Editing a minibinder against a YkgJ family cysteine cluster protein

The target, a YkgJ family cysteine cluster protein from Aquabacterium lacunae: MHTLISTGMTPMQPTASIDQIATQEFKVAFPELQAQPVQQAQLRFFKRLDDAVADALSRTSVACQAGCDHCCHYVIRATGAELLMIRQHLLDHFPASRIKEVIDRAKANVQAGKGLSNEQLTAINLACPFLSAGQCTIYPVRPANCRGYHSTDAQQCRDTFERPQDVLPRKVARAVEDAAGGVLGGYLDAQKRAGLDTREYELSSALVEAMASPQLAQRLKAGKKTLQKARVMAGGA

The starting minibinder, 83 residues long: GLQELLDQILDLLARVRAIRRWTSFQQRDGVALLNATRARPQISDRDKRAIEALMHAAAEAESDDEMDRKIDEAQALIRRIRQ

Modelled complex:
Amino acid sequence: MHTLISTGMTPMQPTASIDQIATQEFKVAFPELQAQPVQQAQLRFFKRLDDAVADALSRTSVACQAGCDHCCHYVIRATGAELLMIRQHLLDHFPASRIKEVIDRAKANVQAGKGLSNEQLTAINLACPFLSAGQCTIYPVRPANCRGYHSTDAQQCRDTFERPQDVLPRKVARAVEDAAGGVLGGYLDAQKRAGLDTREYELSSALVEAMASPQLAQRLKAGKKTLQKARVMAGGA
Amino acid sequence: GLQELLDQILDLLARVRAIRRWTSFQQRDGVALLNATRARPQISDRDKRAIEALMHAAAEAESDDEMDRKIDEAQALIRRIRQ
């Protein structure tokens, strides 16, 4: 039996449930986190995430195309491990003047979001500090949450960008959403079990602190707040 | 319709429990569903406020146990409204 449910009329055996996907990622990621530096484990996780999303996309119609940057104006979350990788990437690849420009843009976002609740932050546009000419300038180390969003409706994406306060429902493929969410959830559970800080921070406030702070890796590994002043948006172990 | 909205909320909460966390985009979905809930005259103002409070508490919970409790409470409330 090969008919998809709803419109395709070919029922497929459902792929692994979100819980099964998360469990499988945990089983792989936890030994990796025990055996190697967190940055290497993070890169291996990114590959599994990207592969799972690509596999799900191979069976799905999506509207996202090169140069579309609407979702880079949503409030973005990043973990301490992700901020550690972003910091290193900037130090390795960006001249000091570019780093200053990125930090200044992040500071502007922090000011624009000051005093707003997490719900209110969802309802405004904040151009990602790493967005340039419609492209992500840190693409290889972009946060996991930037890897899993693939809209099926380009007009709704434009409507959301033009009227962010409406907070329109996302149009996404369930299979892609489940693949990304499952892999991310399993990886974060593996990090938590390994004793790492798994808090998700608001990207701009976290970036400002990460570039000024020398102790990120030590705090991350100790399960402490990787970023002590940055806005925490989820998690808290 | 109302039943579809309630089912969408129950589905979101079940997915969050399975992952044991809210993704950035699942939190956005939650806000969109709360807006839709606020617009429904069939749901009492008390129930609208309770749904909102429980979903915010789940999204901002400091531990997995607290998140699970708030999800349980939200799901129970939504199931009662569905009846």

In the starting model, binder helix 1 lay against target I18, R174 and D178, and the following loop reached target L188 and E200. Helix 2 ran past target Y74, R77, T122 and R170, while helices 3 and 4 met target E119 and K192, respectively. All structures and binding changes were computed, and none was confirmed by measurement.

Each step edited the incumbent, the best design so far. Residues belong to the binder unless labelled as the target's.

Step 1, Q27E/E62R, was predicted to be deleterious. On helix 2, Q27 had hydrogen-bonded to target R77; glutamate kept contact but lost that bond, despite its complementary charge. Loop position 62 only grazed target G236 and A237 with either residue. The lost bond may explain the result, though neither edit was isolated.

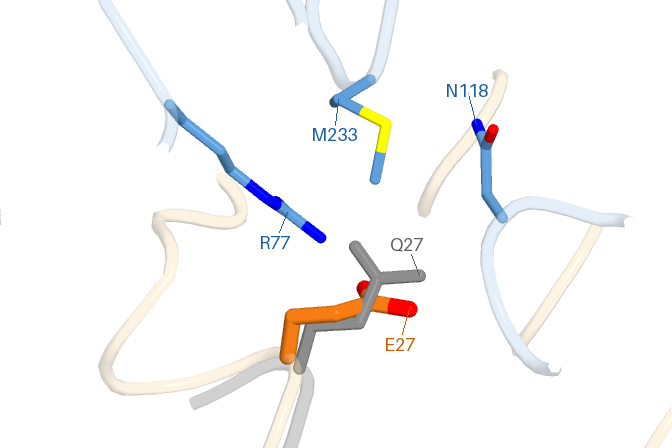
Q27E near target R77, N118 and M233, with the old side chain gray, the new one orange and target residues blue. In every panel, a dashed line is a polar contact in that particular model; only those that persist from model to model count as bonds in the text.

Step 2 tried F25G, which was predicted to be beneficial and became the incumbent. The helix 2 phenylalanine had rested against target Y74, N145, Y149 and R170. Glycine gave up that packing but kept the backbone hydrogen bond to target R170, while T23 and S24 gained hydrogen bonds to target R77. Removing the ring may have let its neighbours settle better.

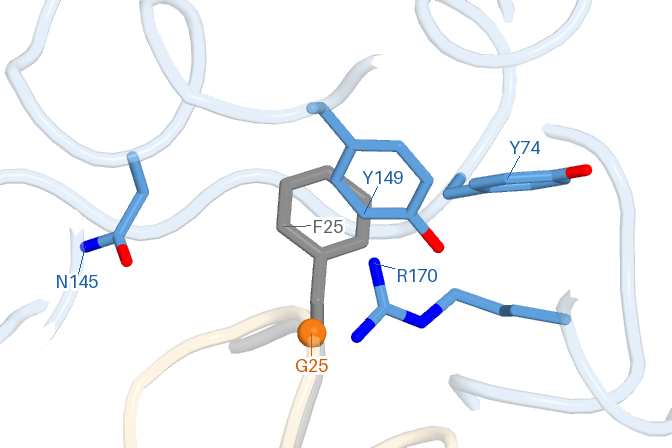
F25G beside target Y74, N145, Y149 and R170.

In step 3, R20G/S24N was predicted to be beneficial and was carried forward. Loop position 20 made no lasting contact either way. On helix 2, asparagine exchanged serine's side-chain hydrogen bonds with target R77 and N145 for a bond to the backbone of target V75. E60 also reached target N118, and E62 bonded backbone to backbone with target G236. Either the longer amide or a more flexible loop could be responsible.

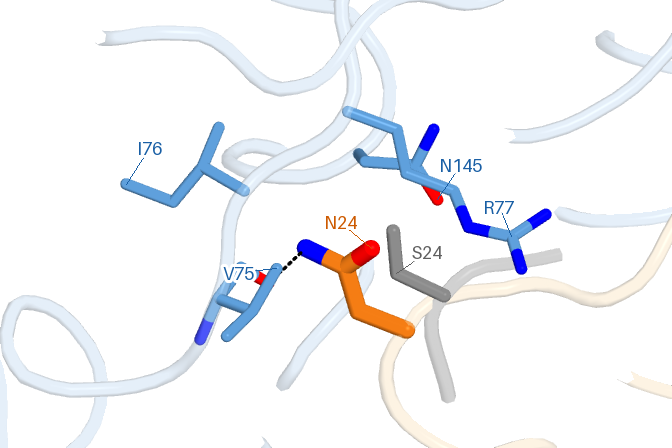
S24N near target V75, I76, R77 and N145.

Step 4 combined R21Q/N24D/R38H/S63D and was predicted to be strongly deleterious. Loop residue 21 lost its salt bridge to target E200 and hydrogen bonding to target T198, and helix 2 residue 38 lost its bridge to target E119. D24 gained a bridge to target R77, while position 63 lost only a marginal contact. The arginine losses plausibly outweighed the new pairing.

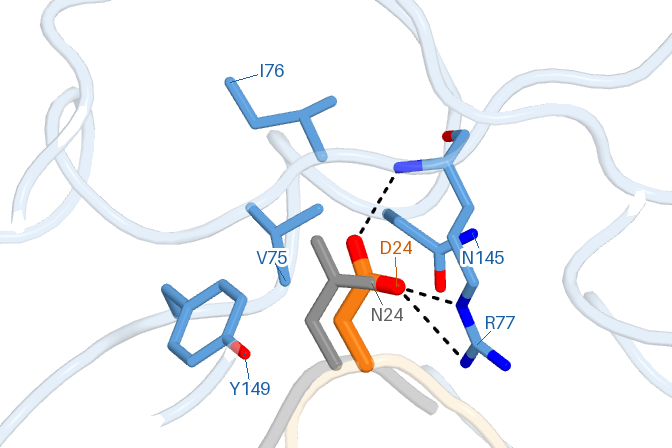
N24D beside target V75, R77 and N145.

For step 5, G25F/A59Y, the prediction was deleterious. The restored ring met target Y74, Y149 and R170, but its backbone bond to the last disappeared. On helix 3, Y59 leaned on target E119 and lost alanine's backbone bond to target N118. Bulk seemed to displace hydrogen bonds, consistent with step 2.

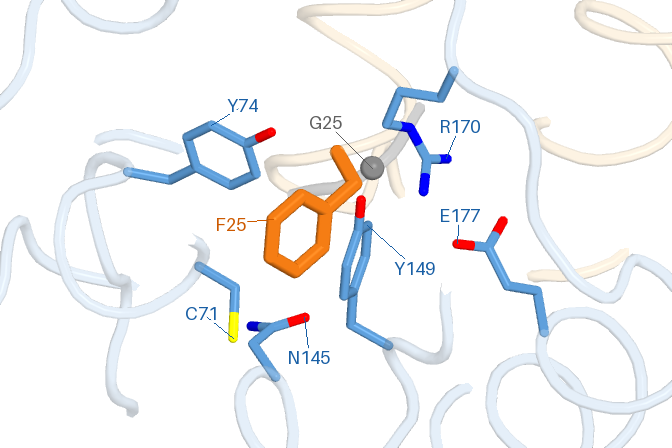
G25F among target Y74, Y149 and R170.

D29N, in step 6, was predicted to be deleterious. This helix 2 aspartate had formed a salt bridge with target R170. Asparagine bonded to that arginine's backbone instead, and G25 lost its own bond there. Because the two side chains are nearly the same size, the comparison suggests that the negative charge mattered.

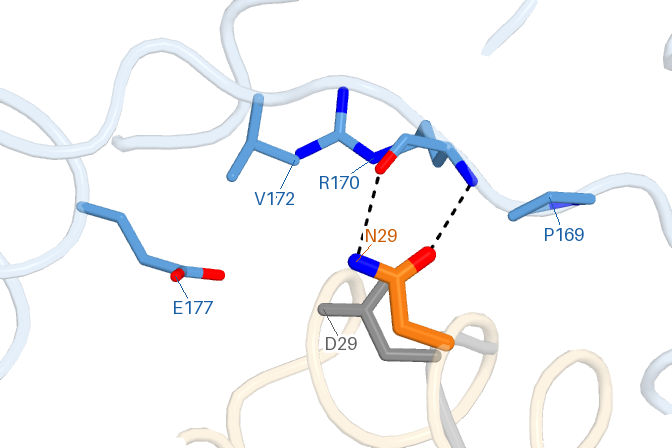
D29N near target P169, R170 and E177.

Step 7 made L10R/R15Y/E62Y/R79K, a set predicted to be neutral, so the incumbent stayed. On helix 1, Y15 replaced arginine's salt bridge to target D178 with a hydrogen bond and lay against target M12, I18 and E177. Y62 lost backbone bonding to the target's tail, R10 brushed target Q13, and position 79 remained uninvolved. The binder shifted, and gains apparently balanced losses.

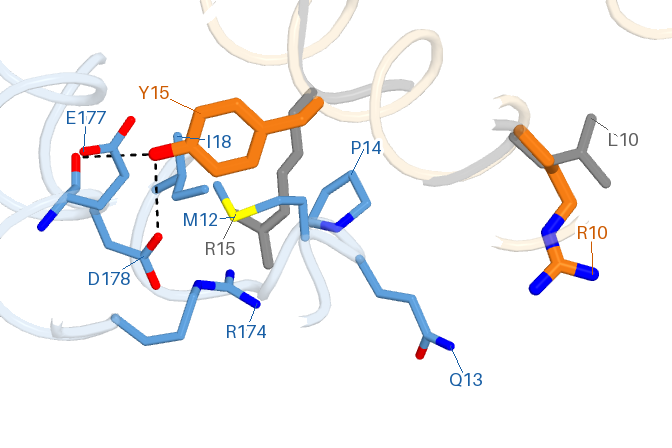
R15Y and L10R near target M12, Q13, I18, E177 and D178.

Step 8, Q26R, was predicted to be neutral and was not kept. On helix 2, a glutamine that skimmed target R170 became an arginine bridging to target E177. The contacts do not explain why this brought no gain.

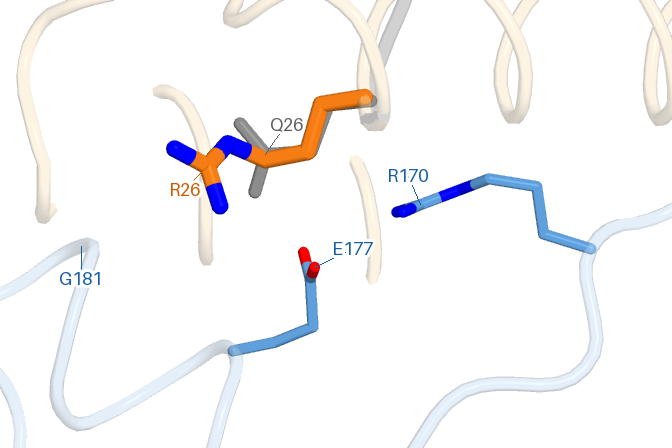
Q26R beside target R170, E177 and G181.

In step 9, N35R/E62D was predicted to be deleterious. Previously marginal, helix 2 position 35 now formed a salt bridge with target E119, but H56 lost its hydrogen bond to that glutamate. D62 also gave up backbone bonding to target G235 and G236. The new arginine may have competed for a partner already in use.

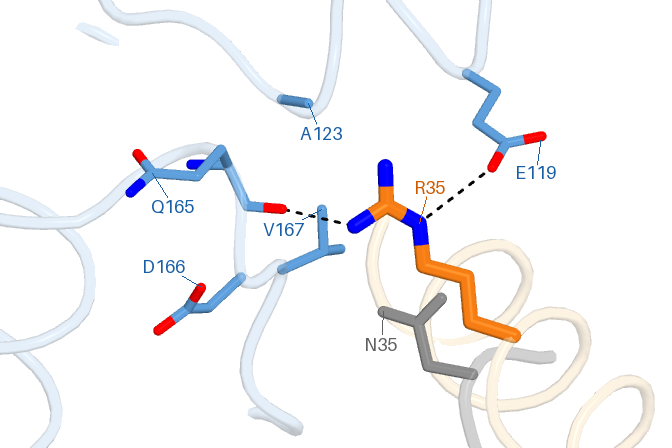
N35R near target E119, Q165 and V167.

Step 10 introduced I19H, predicted to be deleterious. The helix 1 isoleucine had nestled against target I18 and G181. Histidine kept those neighbours and bonded to target D178, but the binder shifted, and R15 and A18 lost contact with target I18. A polar ring probably fitted this spot less well than an aliphatic chain.

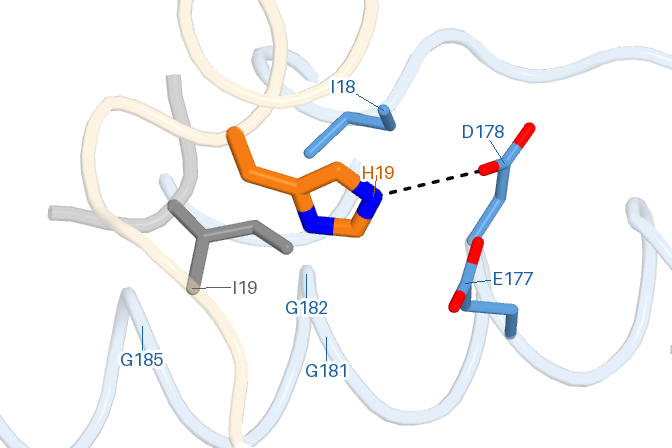
I19H among target I18, E177, D178 and G181.

R28H/R40D/H56N/A59S, in step 11, was predicted to be beneficial and became the incumbent. On helix 2, H28 retained arginine's packing partners while trading a bond to the backbone of target T122 for bonds to target Y74 and the backbone of target L168. On helix 3, the small S59 hydroxyl added a bond to target N118, and N56 maintained the bond to target E119. Loop position 40 stayed off the interface. Better-placed polar groups probably helped, but no single edit can be credited.

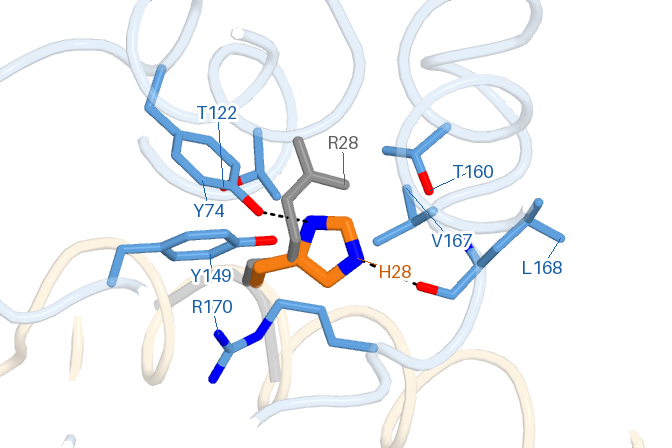
R28H among target Y74, T122, V167, L168 and R170.

Step 12, D29Q/R38Y, was predicted to be strongly deleterious. Q29 replaced salt bridges to target R170 and R174 with a hydrogen bond to the former's backbone. Y38 let go of target E119, and H28 parted from target Y74. As in steps 4 and 6, removing charges from helix 2 appeared costly.

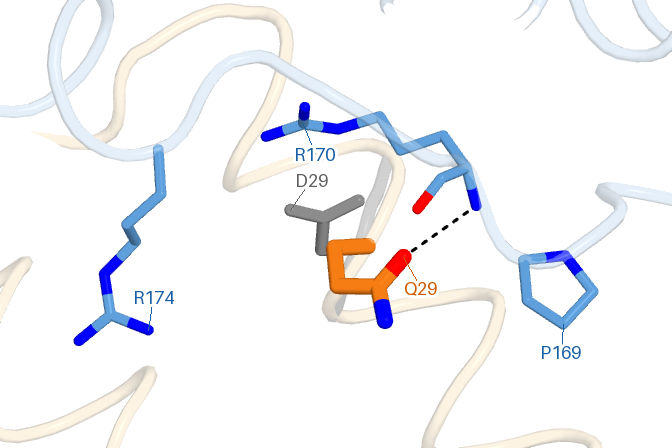
D29Q near target P169, R170 and R174.

The prediction for step 13, I9V/V16A, was neutral, and the incumbent stood. Neither helix 1 position engaged the target before or after, which probably made the smaller side chains tolerable.

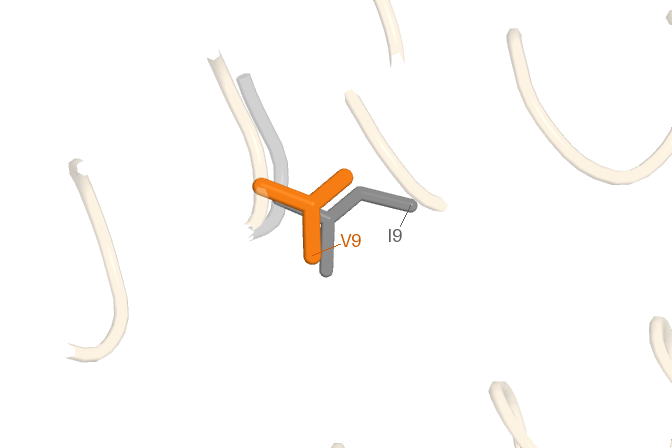
I9V, with no target residue close enough to draw.

Step 14 applied R21Q/A32L/S59Y/E60W and was predicted to be deleterious. L32 settled against target V167 and P169, and both aromatics reached target N118 and M233. However, positions 59 and 60 lost their hydrogen bonds to target N118, and Q21 made only a hydrogen bond where arginine had bridged to target E200. The added nonpolar surface apparently could not repay these polar losses.

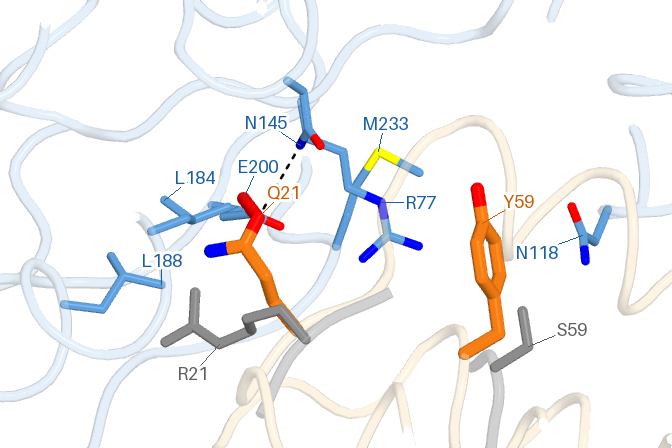
R21Q and S59Y near target R77, N118, L188, E200 and M233.

In step 15, E62V was predicted to be neutral and was set aside. Valine kept the backbone bond to target G236 and added contacts with target V232 and G235, while D64 lost its salt bridge to target K192. A contact made through the backbone may leave some freedom in the side chain.

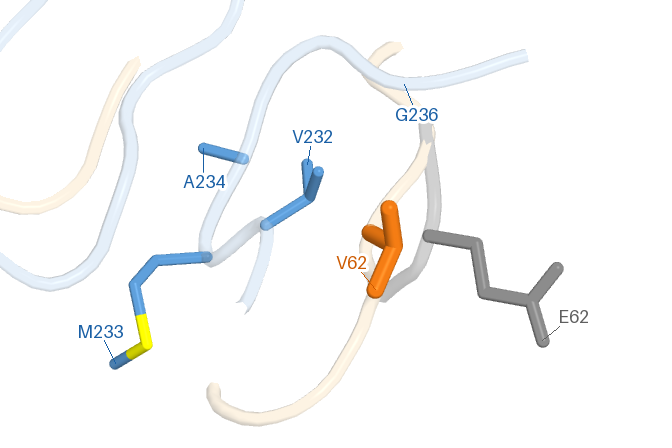
E62V beside target V232, M233, A234 and G236.

Step 16, R15D/I19R/R21K/N56L, was predicted to be strongly deleterious. D15 paired with target R174 but faced the like charge of its former partner, target D178. R19 left target I18 and bridged to target E200, while K21 lost that bridge and the bonds to target T198. L56 could not hydrogen-bond to target E119 as asparagine had. The damage was probably shared among these changes.

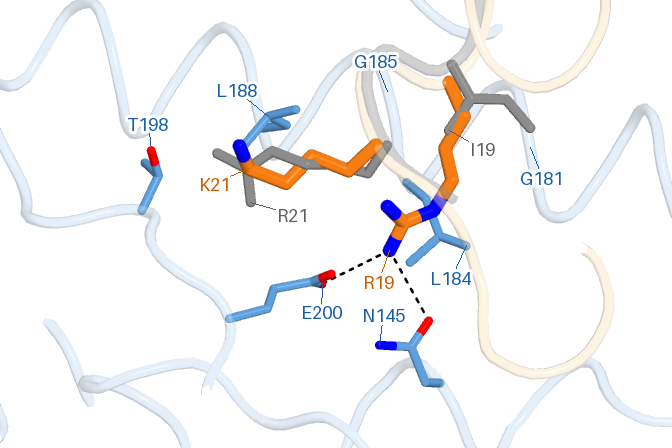
R21K and I19R near target N145, L184, L188, T198 and E200.

D68N, in step 17, was predicted to be neutral and was not adopted. This helix 4 position had no stable target partner in either form. D64 again lost its bridge to target K192, suggesting that this pairing contributed little.

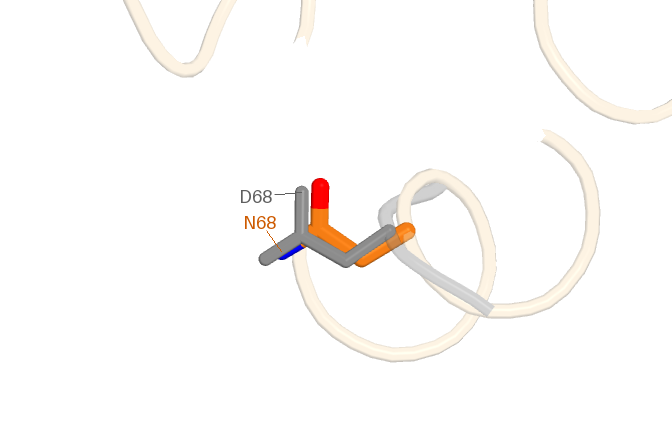
D68N, with no target residue within drawing range.

Step 18 tested V16A alone, with a neutral prediction that left the incumbent in place. Both valine and alanine stayed clear of the target, in agreement with step 13.

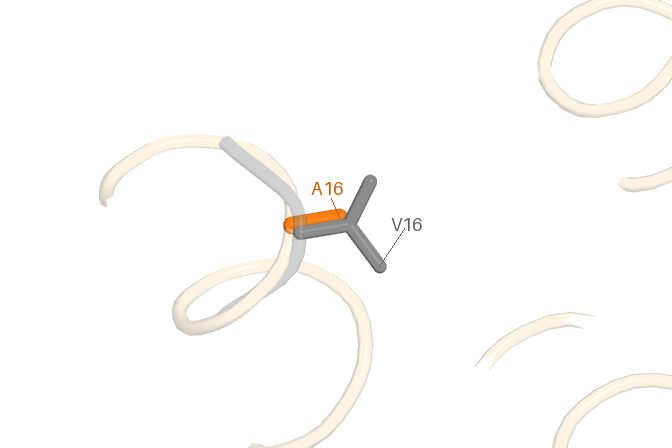
V16A, with no target residue near enough to show.

The best design overall came from step 11. It carried R20G/S24N/F25G/R28H/R40D/H56N/A59S, together predicted to be strongly beneficial relative to the start.

Its sequence: GLQELLDQILDLLARVRAIGRWTNGQQHDGVALLNATRADPQISDRDKRAIEALMNAASEAESDDEMDRKIDEAQALIRRIRQ

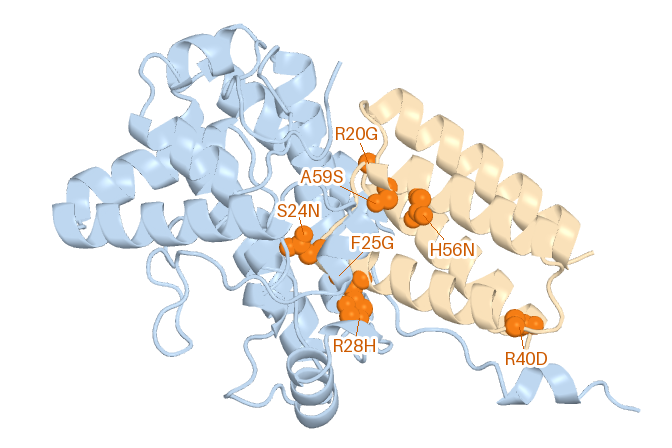
The final complex, with the target pale blue, the binder pale orange and side chains that differ from the start as orange spheres.

Against this target, the predictions favored complementary charges: R21 facing target E200, D29 facing target R170 and R174, and R38 facing target E119. Of these, only position 29 was tested alone. They also favored aliphatic I19 against target I18 and G181, and glycine over phenylalanine at position 25. With evidence from combined edits only, they supported asparagine at 24, histidine at 28 beside target Y74, and small polar residues at 56 and 59 for target E119 and N118.

The predictions argued against neutralizing those charges, placing large polar residues at 19, or trading the hydrogen bonds at 59 and 60 for aromatic bulk. Edits at 9, 16 and 68 offered no gain. An added contact was often not enough, so each is best weighed against the contacts it displaces.